The target was the DUF2188 domain-containing protein from Hyphomicrobiales.

Target sequence: MGKNQHVVSHGERWAVKAEGDSQPLAVYKTQSEAWEKAKSIARKERTEALLHGRDGVIRARNTYGHDPRRVKG

Starting nanobody sequence: QVQLVESGGGLVQAGGSLRLSCTASGRTSDIKAMAWFRQAPGKERDRVSAIFLGLGLTWYHDSVKGRFTISRDNAKNTVYLQMNSLKPEDTAVYYCAAAETFGPADEDDIDYWGQGTQVTVSS

Every structure and every effect on binding described here came from computer prediction, and none was measured.

The first candidate combined Phe102Gly and Asp106Gly in the nanobody's CDR3, and predicted affinity was essentially unchanged. Phe102 had rested against target Val27, and Asp106 had formed salt bridges with target Lys37 and Lys44. These interactions disappeared, along with some made by neighboring residues. A new backbone hydrogen bond from Gly102 to Val27 and a contact between binder Leu57 and target Pro24 may have compensated. The starting design remained the parent sequence.

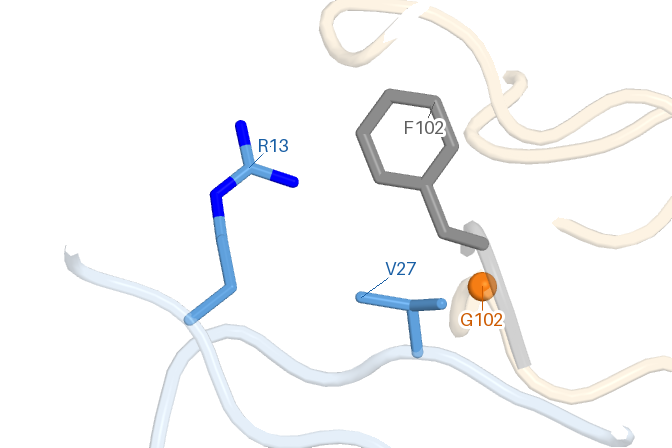
Phe102Gly is shown beside target Arg13 and Val27, with the old side chain in gray, the new residue in orange and the target's residues in blue. Throughout, dashed lines are the polar contacts of just the one model drawn; the discussion ignores those that don't recur across predictions.

Ala105Val, also in CDR3, increased predicted affinity. Alanine had touched target Leu25 and Lys37, and the branched valine kept both while reaching Ile41 on the target's helix. The added hydrophobic contact probably outweighed the loss of a salt bridge between binder Asp108 and target Lys44. This candidate became the parent sequence.

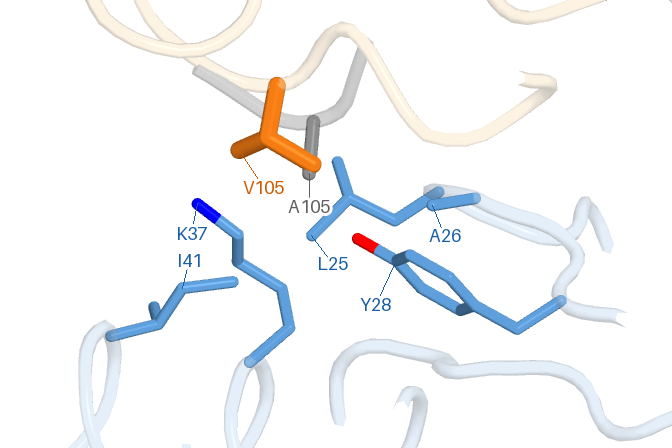
Ala105Val is shown with target Leu25, Ala26, Tyr28, Lys37 and Ile41.

With Phe102Tyr, predicted affinity increased again, and the substitution was kept. In the parent sequence, Phe102 lay against target Arg13 and Val27 and shared a backbone hydrogen bond with the latter. Tyrosine preserved only the Val27 interactions, and binder Gly103 lost its backbone hydrogen bond to target Tyr28. The added hydroxyl had no evident partner, so the contacts did not explain the gain.

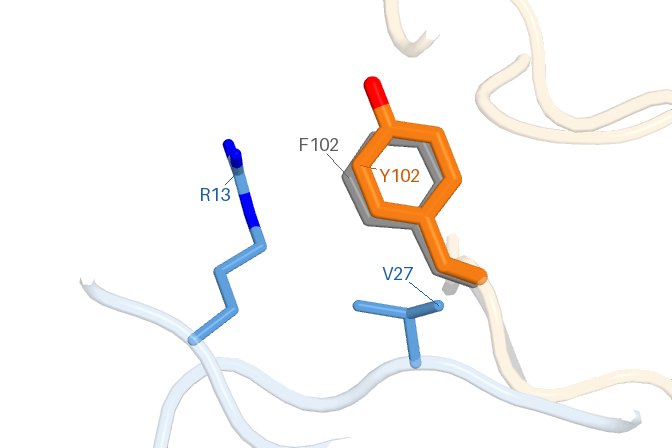
Phe102Tyr is shown next to target Arg13 and Val27.

The next candidate carried Ala99Gly, Gly103Ala and Glu107Asp, which together increased predicted affinity. Of these CDR3 positions, 99 and 107 had no lasting hold on the target before or after. Gly103 had only grazed target Ala26, Val27 and Tyr28, whereas alanine settled against Tyr28. Its methyl group offered a plausible explanation, although its effect was not separated from the others. All three substitutions entered the parent sequence.

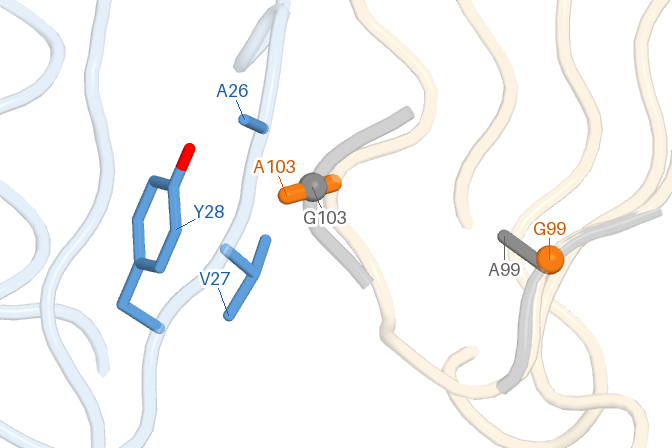
Gly103Ala and Ala99Gly are shown with target Ala26, Val27 and Tyr28.

Combining Trp59Tyr in CDR2 with Ala103Tyr and Asp109Trp in CDR3 decreased predicted affinity sharply. Trp59 had covered target Gln23 and Leu25, Ala103 had met target Tyr28, and Asp109 had paired with target Lys37. The candidate could not be placed reliably on the target, leaving its new contacts unknown. Crowding by the larger CDR3 side chains and loss of a complementary charge were both possible causes. The parent sequence was retained.

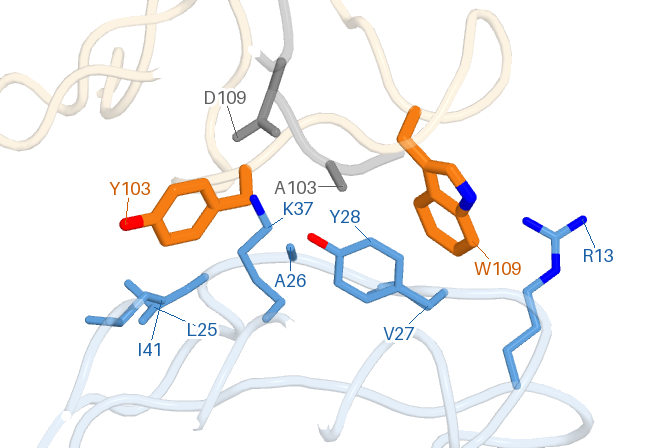
Ala103Tyr and Asp109Trp are shown amid target residues including Leu25, Tyr28, Lys37 and Ile41.

Phe52His, in CDR2, produced a large decrease in predicted affinity and was dropped. Phenylalanine had sat against Ala26 on a target strand, while the smaller, more polar histidine only brushed target Val27. Binder Tyr102 also lost its backbone hydrogen bond to Val27, and binder Ala103 shifted from target Tyr28 to Ala26. Although binder Asp108 regained its salt bridge with target Lys44, the result suggested that the phenyl ring helped seat CDR3 along the strand.

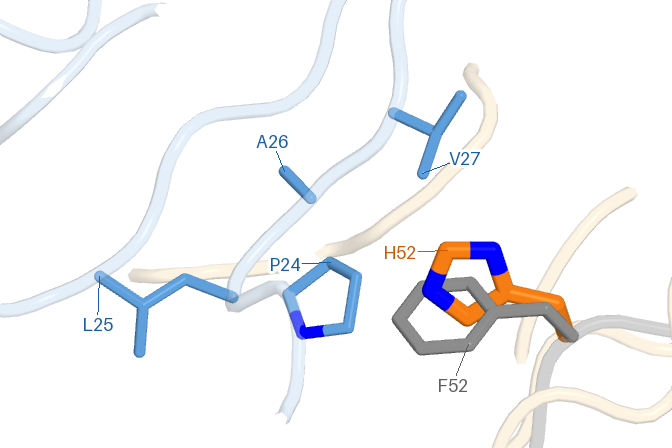
Phe52His is shown alongside target Pro24, Leu25, Ala26 and Val27.

Asp107Glu restored the original residue at this CDR3 position and left predicted affinity about level. Neither acid engaged the target consistently, so an extra methylene group apparently mattered little. This also suggested that the earlier triple substitution had owed its gain to position 99, position 103 or both. The parent sequence kept Asp107.

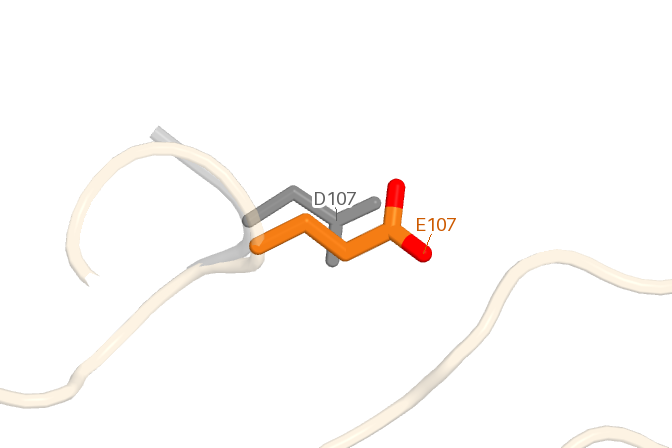
Asp107Glu is shown with no target residue near enough to be drawn.

When Leu55Phe in CDR2 was joined by Asp106Tyr and Asp109Phe in CDR3, predicted affinity decreased steeply. Leu55 had contacted target Val27, Asp106 had bridged to target Lys37 and Lys44, and Asp109 had also paired with Lys37. No trustworthy arrangement of the new complex emerged. Replacing acids with uncharged rings probably suited the positively charged helix poorly, though the change at 55 could have contributed. None of the substitutions was kept.

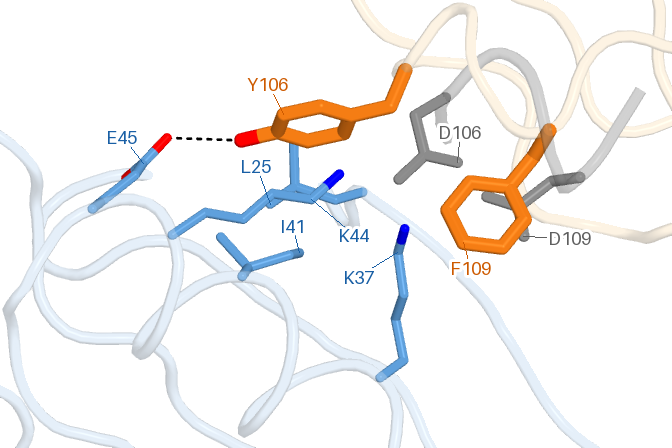
Asp106Tyr and Asp109Phe are shown with target Leu25, Lys37, Ile41, Lys44 and Glu45.

Leu57Thr in CDR2, paired with Asp106Ile, greatly decreased predicted affinity. Position 57 exchanged its contact with target His10 for one with Pro24. At 106, isoleucine leaned on target Lys37 and Ile41 but could not reproduce the aspartate's salt bridges. Other losses included the hydrogen bond from binder Arg47, in the framework, to the backbone of target Leu25. Hydrophobic contact may have been a poor replacement for charge pairing, but either substitution could have been responsible, and both were discarded.

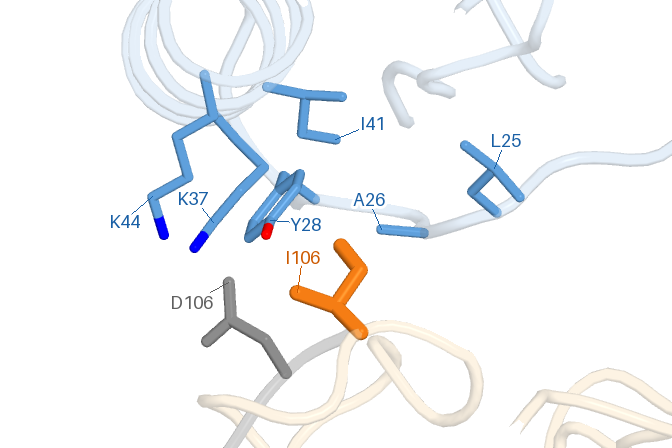
Asp106Ile is shown among target residues including Lys37, Ile41 and Lys44.

Phe52Tyr added just a hydroxyl group, and predicted affinity decreased markedly. The nonpolar contact with target Ala26 gave way to hydrogen bonds with the backbone of target Pro24 and Leu25. A polar group must shed water to enter an interface, and the new bonds may not have repaid that cost. Like histidine, tyrosine pointed to a preference for a nonpolar ring here, and Phe52 stayed.

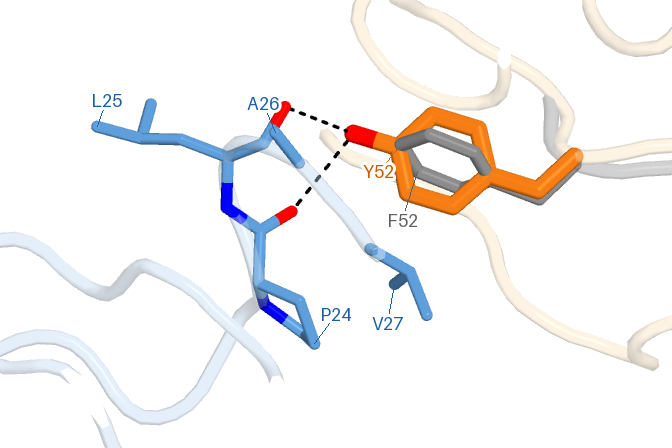
Phe52Tyr is shown beside target Pro24, Leu25, Ala26 and Val27.

The CDR3 pair Tyr102Trp and Ala103Ser increased predicted affinity and gave a new parent sequence. Tryptophan kept the contact and backbone hydrogen bond with target Val27, and its broader ring also reached target Arg13. Serine gave up alanine's firmer contact with target Tyr28 and merely skimmed the surface. Elsewhere, binder Phe52 spread onto target Leu25 and Val27, and binder Asp106 replaced Val105 in nestling against target Lys37. Framework residues Arg47 and Lys65 lost their respective polar links to target Leu25 and Asp21. Wider aromatic coverage may have driven the gain, but the two substitutions arrived together.

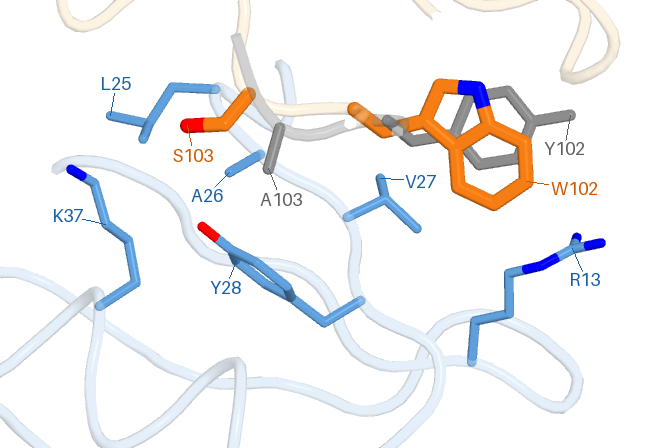
Tyr102Trp and Ala103Ser are shown with target Arg13, Leu25, Ala26, Val27, Tyr28 and Lys37.

Ser103Gly brought a large decrease in predicted affinity. Serine had made only glancing contacts, whereas glycine formed a backbone hydrogen bond to target Tyr28, and the framework links returned. However, binder Phe52 withdrew from target Leu25 and Val27, and binder Asp106 fitted less closely against target Lys37. Serine may therefore have supported a loop shape that the more flexible glycine held poorly. It remained in the parent sequence.

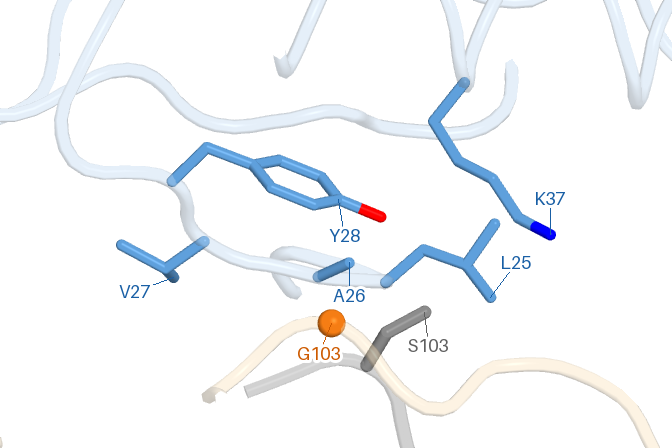
Ser103Gly is shown near target Leu25, Ala26, Val27, Tyr28 and Lys37.

After Leu55Glu in CDR2, predicted affinity decreased substantially. Glutamate formed a salt bridge with target Arg13 but abandoned leucine's contact with target Val27. Binder Trp102 lost Arg13, while binder Phe52 and Leu57 lost target Leu25 and His10, respectively. The new charge pair appeared to be worth less than the packing it disturbed, and leucine was retained.

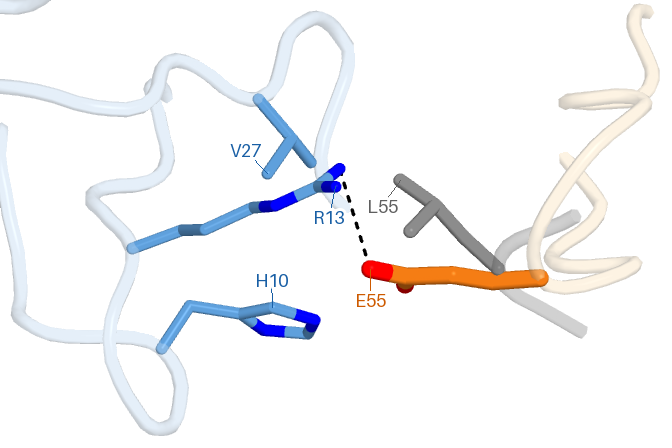
Leu55Glu is shown with target His10, Arg13 and Val27.

A candidate with Asp30Ser in CDR1 and Trp102Tyr in CDR3 showed a steep decrease in predicted affinity and was set aside. Neither residue at 30 engaged the target persistently. Tyrosine at 102 maintained the interactions with target Val27 but no longer reached target Arg13. The smaller ring was thus the likelier cause, although an indirect effect of Asp30Ser could not be excluded.

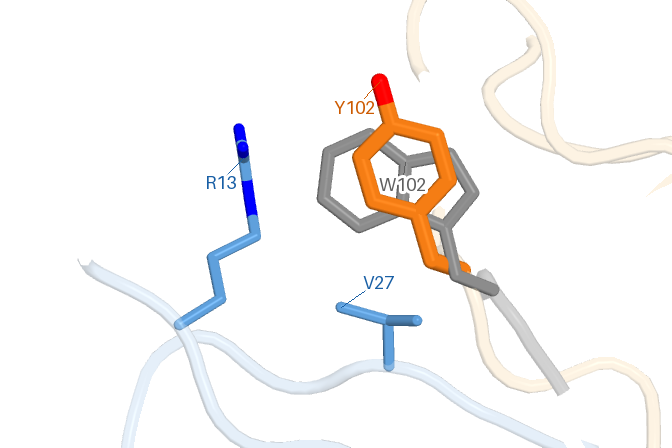
Trp102Tyr is shown beside target Arg13 and Val27.

Leu55Thr strongly decreased predicted affinity, leaving the parent sequence unchanged. Leucine had lain against target Val27, but the threonine complex was too uncertain for its contacts to be read. Threonine is shorter and more polar, so this result and the glutamate result both suggested that position 55 needed a hydrophobic side chain.

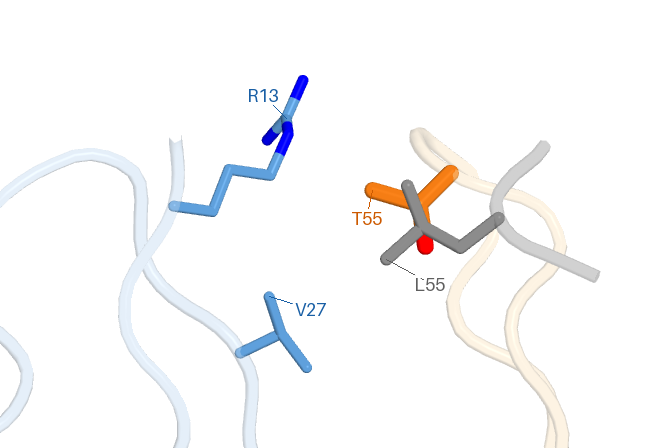
Leu55Thr is shown near target Arg13 and Val27.

With Phe52Leu in CDR2 and Pro104Val in CDR3, predicted affinity decreased greatly, and neither was adopted. Phenylalanine had spanned target Leu25, Ala26 and Val27, which leucine scarcely reached. Proline had only grazed Leu25, whereas valine, which has a backbone NH, formed a backbone hydrogen bond with it. Some contacts appeared elsewhere, but binder Tyr60 lost its backbone hydrogen bond to target Gln23. Losing the phenyl ring, proline's rigidity or both could have explained the decrease.

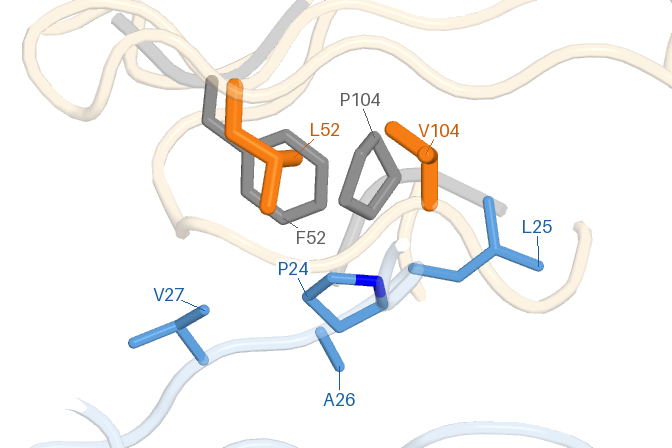
Phe52Leu and Pro104Val are shown with target Pro24, Leu25, Ala26 and Val27.

The best design overall was the candidate that introduced Trp102 and Ser103. Relative to the start, it carried Ala99Gly, Phe102Trp, Gly103Ser, Ala105Val and Glu107Asp, all in CDR3. Its predicted affinity was far higher, and its interface was modelled with confidence.

Final sequence: QVQLVESGGGLVQAGGSLRLSCTASGRTSDIKAMAWFRQAPGKERDRVSAIFLGLGLTWYHDSVKGRFTISRDNAKNTVYLQMNSLKPEDTAVYYCAAGETWSPVDDDDIDYWGQGTQVTVSS

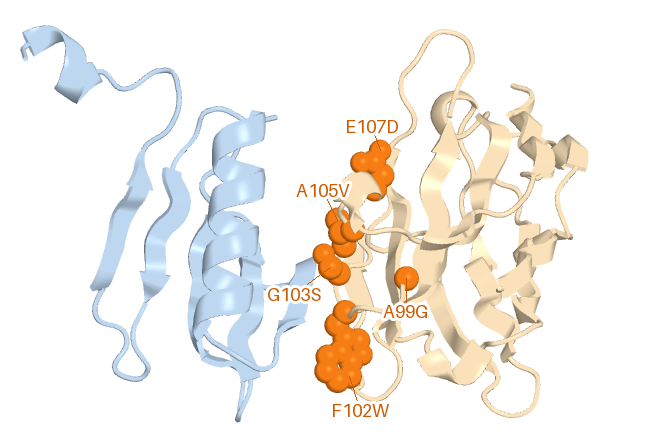
The whole final complex is shown with the target in pale blue, the binder in pale orange and the side chains that differ from the start as orange spheres.

The predictions favored a binder that covered the target's Leu25 to Val27 strand with nonpolar side chains: phenylalanine at 52, leucine at 55, valine at 105 and tryptophan at 102, which also reached target Arg13 and paired its backbone with Val27. Binder Leu57, Trp59 and Tyr60 extended the interface to target His10 and Gln23. Aspartates at binder positions 106, 108 and 109 complemented the target's helical Lys37 and Lys44, although Asp106 was dispensable in one early combination. Position 103 suited a small residue, with serine well ahead of glycine beside Trp102. The predictions disfavored polar replacements at 52 and 55, even when these added hydrogen bonds or a salt bridge, as well as combinations that put bulky, uncharged residues in place of the acids at 106 or 109.